# Shaping a minibinder against an antibiotic biosynthesis monooxygenase

The binder covers a largely helical, nonpolar surface on an antibiotic biosynthesis monooxygenase from a Deltaproteobacteria bacterium. Glycine and alanine leave the target's backbone accessible between larger hydrophobic side chains, while histidine and aspartate lie around the rim.

Target sequence: MSHITVRARCVVHPDALAPFKALVHQLSALVRAHDHGTLRYDWYFNEDETVCVLIEAYESSEATLAHLGVVAPHLGALFALCDVDFEVYGTPSPDLLAASASLPKRLFAPFELLRG

The starting minibinder has 69 residues. Its first helix lies along the nonpolar surface, and its second reaches the polar rim.

Starting sequence: MDEEERKILEIYRMQLEMFLSHREALAELIARTPAGSEDSRVFRRKYRMAERQIERLRRAIRELERALS

Backbone model:
């Protein structure tokens, strides 16, 4: 059972910054309230707030799937407000690969891990 | 076999929820964006793609529901 790390890079549409920030707060509140097994869920802006990066970490593929279920109803809104790409680090389970198949992502397998 | 099909059905339902939310958000953006602008063209293209995916997913869900009933 291995941790999953995800980096989501969001290029925010010029007219969408305020609703994007509001959605980020909503997503973070959902994770705080309902998503157990999330180890990290931190959003970072670049200097001019045109790009926002989310760093996510989960205990396992099952925790990642649970998170996806919690946020799925809102991901469509996110994709309307920005252009997103994802990088997934770890060894996602077949179930996680299937559930995330529609998301544009690049996969990075473990090579040298401090904790594992 | 029923377990595999139930997993696929849950995935399709999750994807459908995502595209429904996408379409709704795009409709709001289109309403507030000047017609003829590049942003408006981008939002409309995404809207049409979302509609195709919703139709595809609803059809696939109906077929799986029949197979499992």
């Amino acid at each position: 059972m291995s941790h999953i790390t995800v980096r989501a890079r969001c290029v925010v549409h010029p007219d969408a910054l305020a609703p994007f920030k509001a959605l980020v707060h909503q997503l973070s509140a959902l994770v705080r309230a309902h998503d157990h097994g999330t180890l990290r869920y931190d959003w970072y802006f670049n200097e001019d707030e045109t790009v926002c990066v989310l760093i996510e970490a989960y205990e396992s593929s099952e925790a990642t799937l649970a998170h996806l279920g919690v946020v799925a109803p809102h991901l469509g809104a996110l994709f309307a407000l920005c252009d997103v790409d994802f990088e997934v680090y770890g060894t996602p389970s077949p179930d996680l690969l299937a559930a995330s198949a529609s998301l544009p992502k690049r996969l990075f397998a473990p090579f040298e891990l401090l904790r594992g | 076999m029923d377990e595999e099909e139930r997993k696929i059905l849950e995935i399709y339902r999750m994807q459908l929820e995502m595209f429904l939310s996408h379409r709704e958000a795009l409709a709001e953006l289109i309403a507030r964006t000047p017609a003829g602008s590049e942003d408006s063209r981008v939002f409309r293209r995404k809207y049409r793609m979302a509609e195709r995916q919703i139709e595809r997913l609803r059809r696939a869900i109906r077929e799986l529901e029949r197979a499992l009933s």

All structures and binding effects described here are model predictions rather than experimental findings. Each round edits the binder and is compared with the parent, the best design so far.

## The hydrophobic face and its polar rim

Round 1 changes I to L at position 11, M to I at position 18 and A to E at position 25. Predicted affinity is lower, so the parent stays. In the parent, I11 meets target A98 and A99, M18 meets target L75, F79 and L103, and A25 rests against target A77. The variant cannot be placed reliably, but reshaped side chains and a new charge may suit this nonpolar strip poorly.

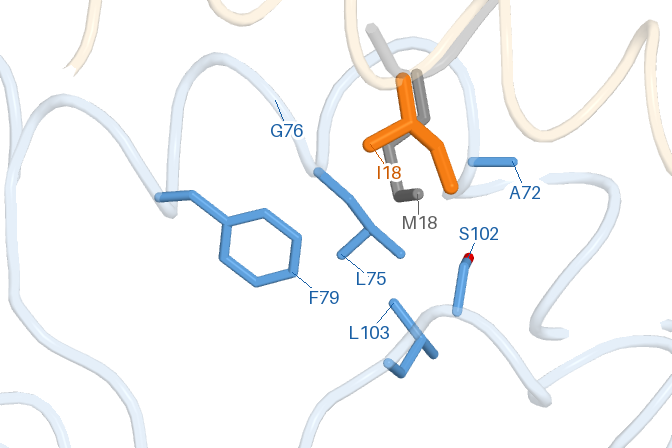
M to I at position 18 near target L75, F79 and L103, with the old side chain gray, the new one orange and target residues blue. Here and below, any dashes link polar atoms that lie close in one sampled model; the text counts only contacts that most of the models share.

Round 2 changes F to T at position 43 and K to L at position 46. The modelled interaction gets weaker, and both edits are dropped. Parent F43 touches target H13, while K46 hydrogen-bonds to target H13 and the F79 backbone and forms a salt bridge with target D83. Leucine cannot make those polar interactions, a likely cost, although the variant's position is uncertain.

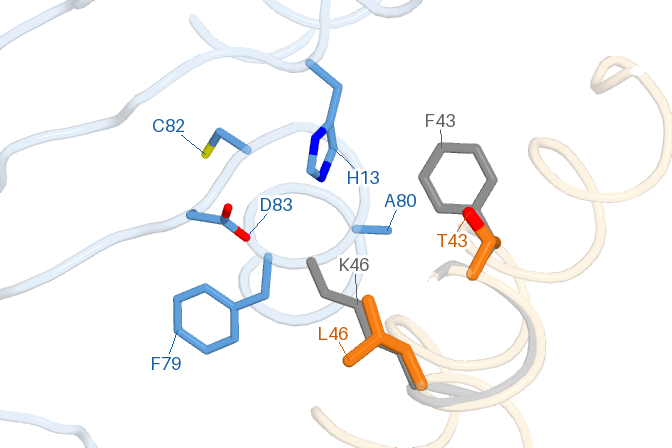
K to L at position 46 and F to T at position 43, overlaid on the parent's pose near target H13, F79 and D83.

Round 3 changes A to L at position 25 and L to F at positions 26 and 29. This variant is expected to be a weaker binder and is set aside. The original residues cover target A77, A80 and L81. Larger side chains might crowd this patch, but there is no dependable complex to confirm it.

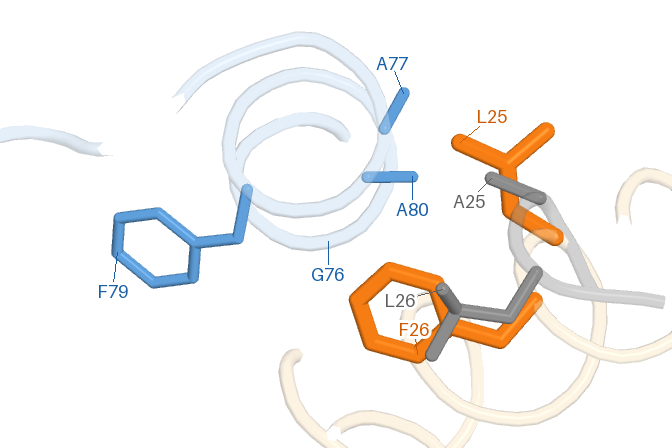
A to L at position 25 and L to F at position 26, beside target A77 and A80.

Round 4 changes M to T at position 18, H to V at position 22 and A to L at position 25. The modelled interface deteriorates, and the parent remains. Parent H22 lies against target G76, F79 and A80 and hydrogen-bonds to the G76 backbone. The new arrangement is unresolved, but threonine and valine have less reach and favor helices less than the residues they replace.

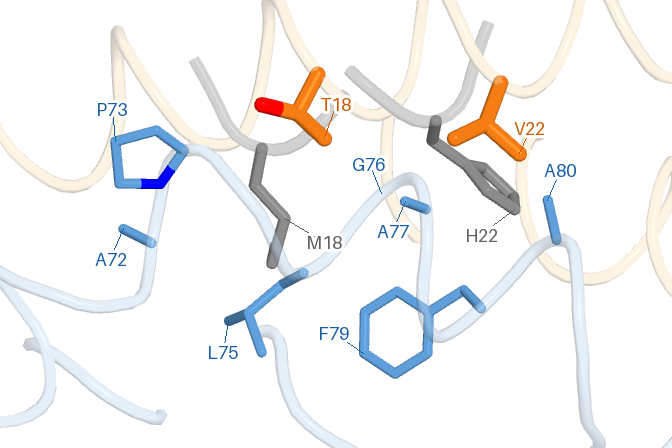
M to T at position 18 and H to V at position 22, near target L75, G76 and F79.

Round 5 changes F to W at position 43 and K to I at position 46. Predicted affinity is lower, and neither edit is kept. Isoleucine cannot pair with target D83, and a larger ring near target H13 apparently does not compensate. The variant has no reliable placement from which to judge further.

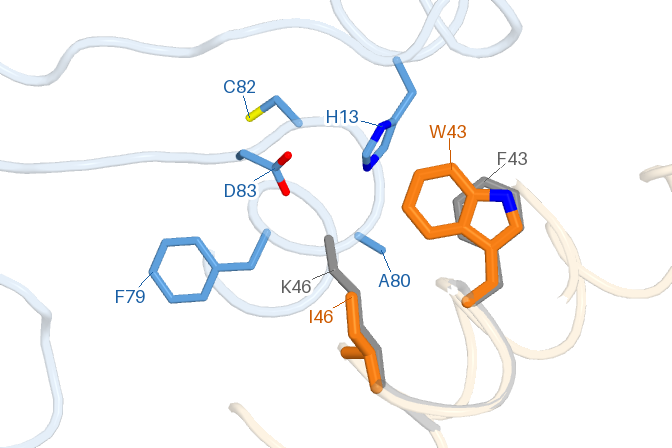
K to I at position 46 and F to W at position 43, overlaid on the parent's pose near target H13 and D83.

Round 6 changes M to F at position 14, M to L at position 18 and K to I at position 46. The modelled interaction weakens, leaving the parent in place. Parent M14 fits among target L68, A72 and A99. The variant's geometry is uncertain, so losing either the flexible methionines or the lysine's charge could be responsible.

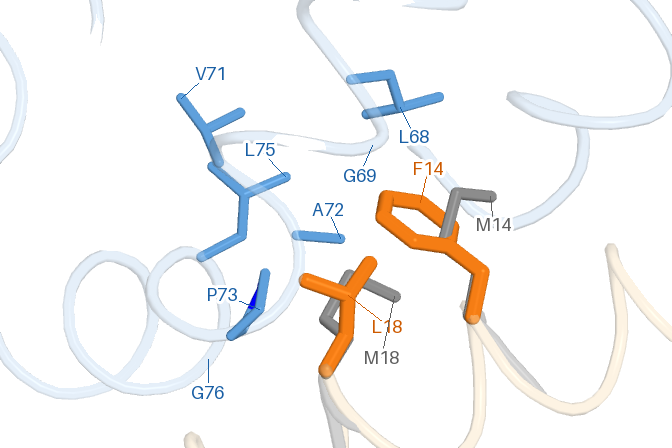
M to F at position 14 and M to L at position 18, overlaid on the parent's pose near target L68, A72 and L75.

Round 7 changes L to V at position 26, F to Q at position 43 and K to L at position 46. The result is expected to bind more weakly and is discarded. The edits alter residues that meet target A80, H13 and D83. No trustworthy complex emerges, though the missing positive charge is again a plausible cause.

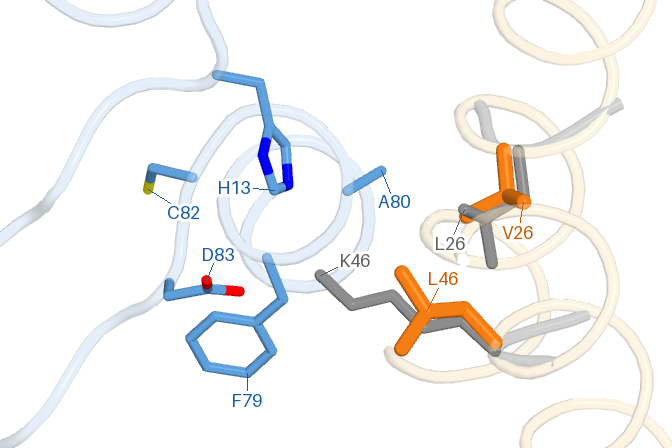
K to L at position 46 and L to V at position 26, overlaid on the parent's pose near target A80 and D83.

Round 8 changes L to R at position 26 and L to N at position 29. The modelled interface deteriorates, so the leucines stay. Both touch target A80 in the parent, and L29 also reaches target L81. Polar replacements probably cover these nonpolar groups less well, though their contacts cannot be established.

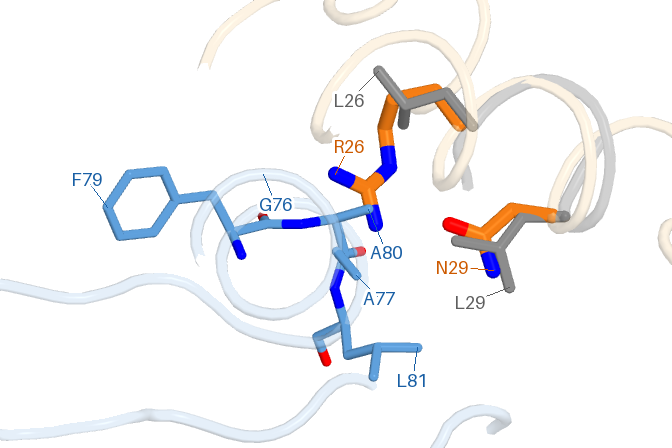
L to R at position 26 and L to N at position 29, overlaid on the parent's pose near target A80 and L81.

Round 9 changes E to A at position 17 and D to S at position 39. Predicted affinity is higher, and this becomes the parent. Binder D39 sits near the similarly charged target D15, whereas S39 hydrogen-bonds to it. Position 17 only grazes target P73 either way. Relief of repulsion is a reasonable explanation, but the edits are not tested separately, and contacts along the first helix also shift.

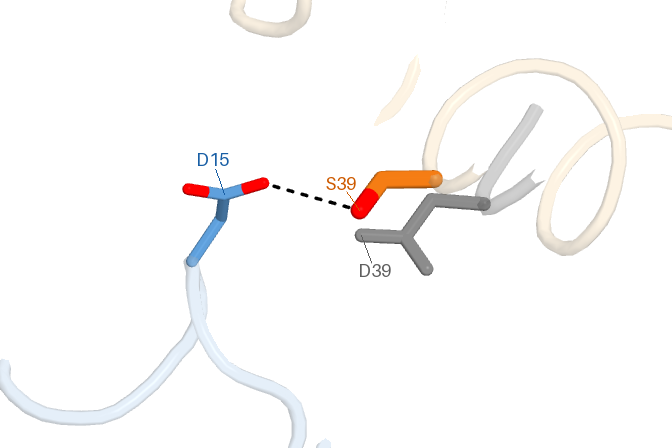
D to S at position 39 beside target D15.

## The target helix around G76 and its neighbours

Round 10 changes S to N at position 21 and H to M at position 22. The modelled interaction gets much stronger, and both edits carry forward. Where S21 lies against target G76, N21 spreads over target P73, H74, G76 and A77, keeping backbone hydrogen bonds to G76 and A77. M22 gives up histidine's hydrogen bonds but still covers target G76, F79 and A80. Together, broader polar contact and a flexible hydrophobic chain seem to suit this helix.

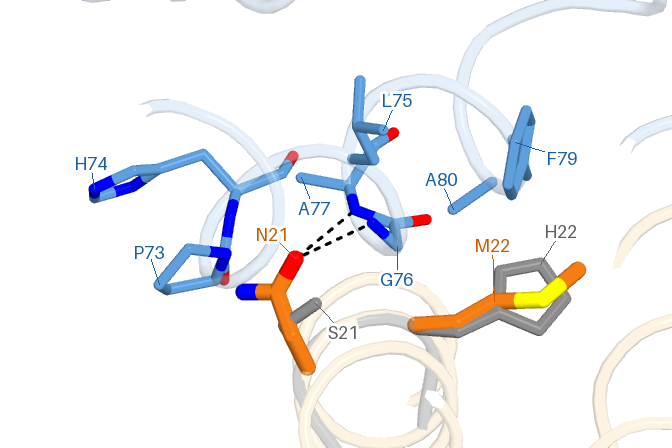
S to N at position 21 and H to M at position 22, against target P73, H74, G76, A77, F79 and A80.

Round 11 changes M to L at position 22 and L to A at position 29. Predicted affinity is much lower, and the parent is retained. L22 still meets target G76 and F79 but misses A80, while A29 loses steady contact with target A80 and L81. Hydrogen bonds to target H13 and D15 also disappear. Reach appears to matter here as well as hydrophobicity.

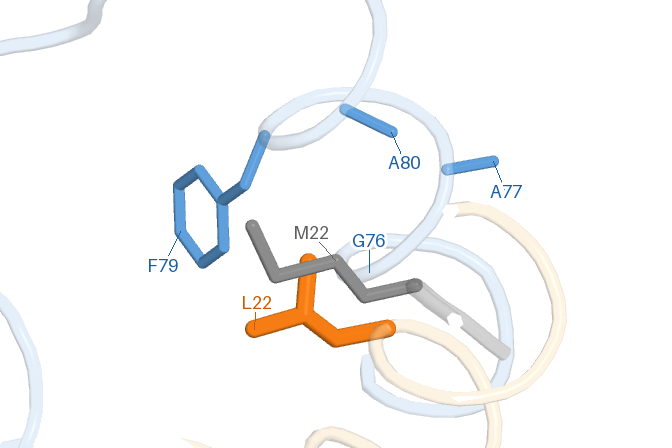
M to L at position 22 near target G76, F79 and A80.

Round 12 changes I to M at position 11, A to M at position 25 and K to L at position 46. The modelled interface deteriorates sharply, and the edits are dropped. Parent K46 links target H13, D83 and the backbone of F79 and C82. Removing that network is a likely cost, although the variant cannot be positioned with confidence.

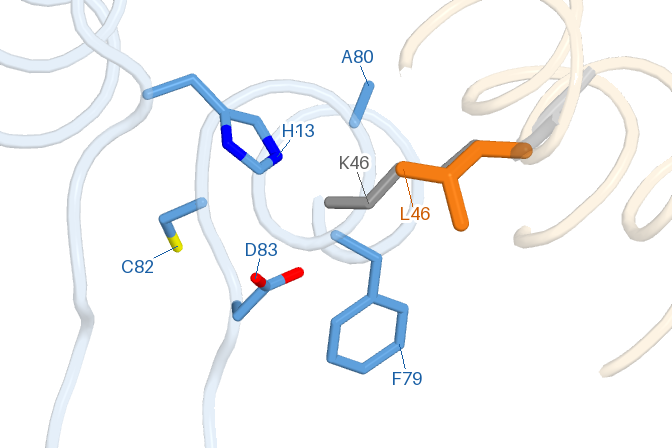
K to L at position 46, overlaid on the parent's pose near target H13, F79, C82 and D83.

Round 13 changes N to Y at position 21 and K to M at position 46. This design is expected to be a far weaker binder and is not kept. Its contacts are uncertain. Tyrosine may be too bulky beside target G76, and methionine resembles lysine in shape but offers target D83 no charge.

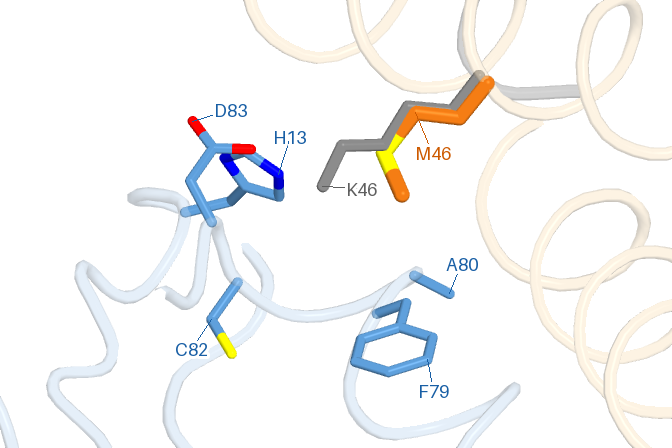
K to M at position 46, overlaid on the parent's pose near target H13, C82 and D83.

## The patch around target A99 and the interface edges

Round 14 changes M to P at position 14 and M to W at position 18. The modelled interaction gets much weaker, so the methionines stay. P14 loses the contacts with target L68, A72 and A99, and W18 exchanges target F79 for S102. The salt bridge from binder K7 to target D95 also goes, consistent with proline disturbing the helix or tryptophan displacing it.

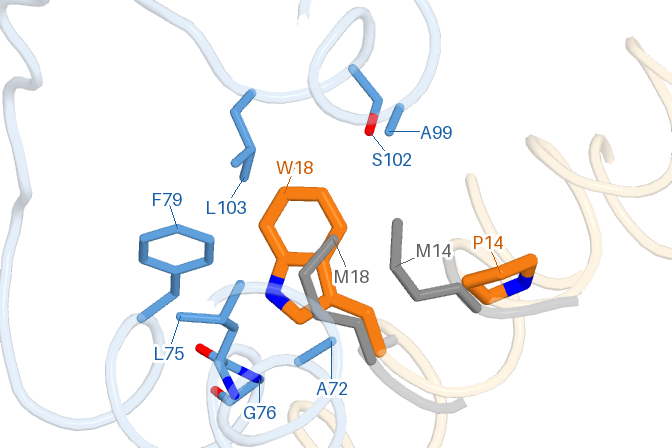
M to P at position 14 and M to W at position 18, near target A72, L75, A99 and L103.

Round 15 changes I to F at position 11, L to A at position 26 and V to Y at position 42. The modelled interface improves, giving a new parent. F11 keeps target A98 and A99 and extends to L65 and D95. A26 only brushes target A80, while Y42, like valine, touches target H13. The wider coverage at position 11 may outweigh the losses, which include binder K46's contact with target H13, but no edit is isolated.

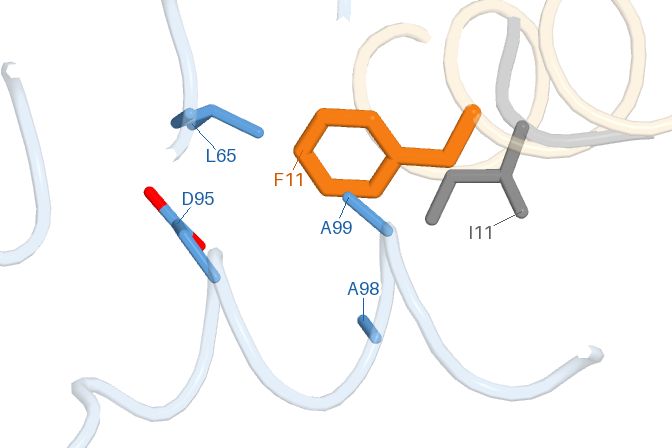
I to F at position 11 among target L65, D95, A98 and A99.

Round 16 changes F to I at position 19 and A to M at position 25. Predicted affinity is essentially unchanged, and the parent stays. M25 adds target A80 and L81 to the existing A77 contact. Meanwhile, I19 loses touch with target S102, and binder Q15 and R56 lose their hydrogen bonds to it. The gains and losses may cancel.

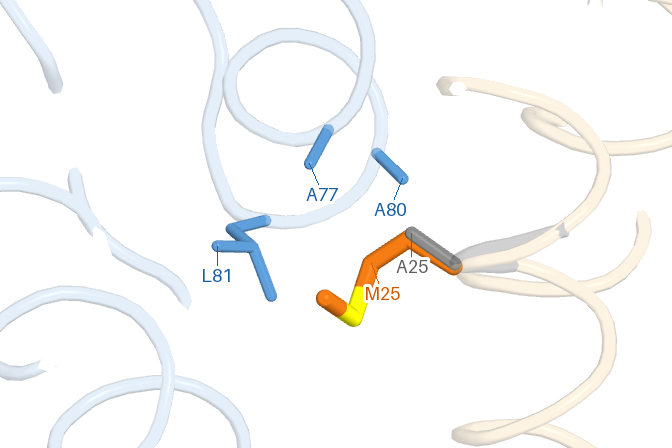
A to M at position 25 beside target A77, A80 and L81.

## What this target wants from a binder

The best design comes from round 15 and also carries the edits of rounds 9 and 10. Its predicted affinity is much higher than that of the starting design.

Final sequence: MDEEERKILEFYRMQLAMFLNMREAAAELIARTPAGSESSRYFRRKYRMAERQIERLRRAIRELERALS

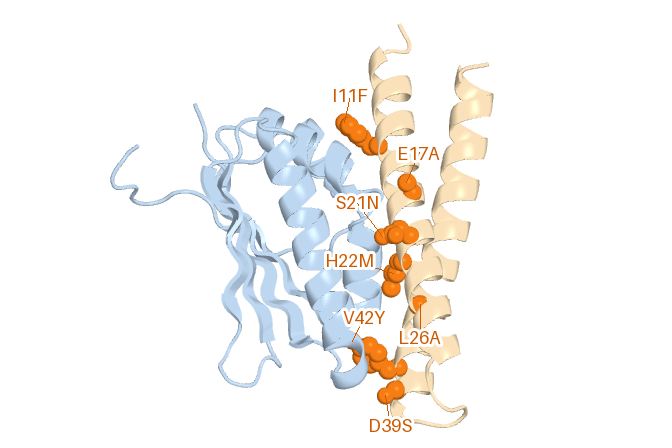
The final complex, with the target pale blue, the binder pale orange and side chains that differ from the start as orange spheres.

The predictions favor a hydrophobic stripe along the binder's first helix: an aromatic F11 near target L65, flexible methionines at 14, 18 and 22, and L29 reaching target L81. Beside it, a compact polar N21 engages the accessible backbone around target G76. Position 26 can be small.

At the rim, they favor a neutral hydrogen-bonding residue at binder position 39 opposite target D15, aromatic residues at 42 and 43 against target H13, and lysine at 46 facing target D83. Because the edits come in groups, each of these preferences is an inference. The predictions argue against making position 46 hydrophobic, shortening the side chains at 18, 22 or 29, placing an acid beside target D15, or putting proline in the first helix.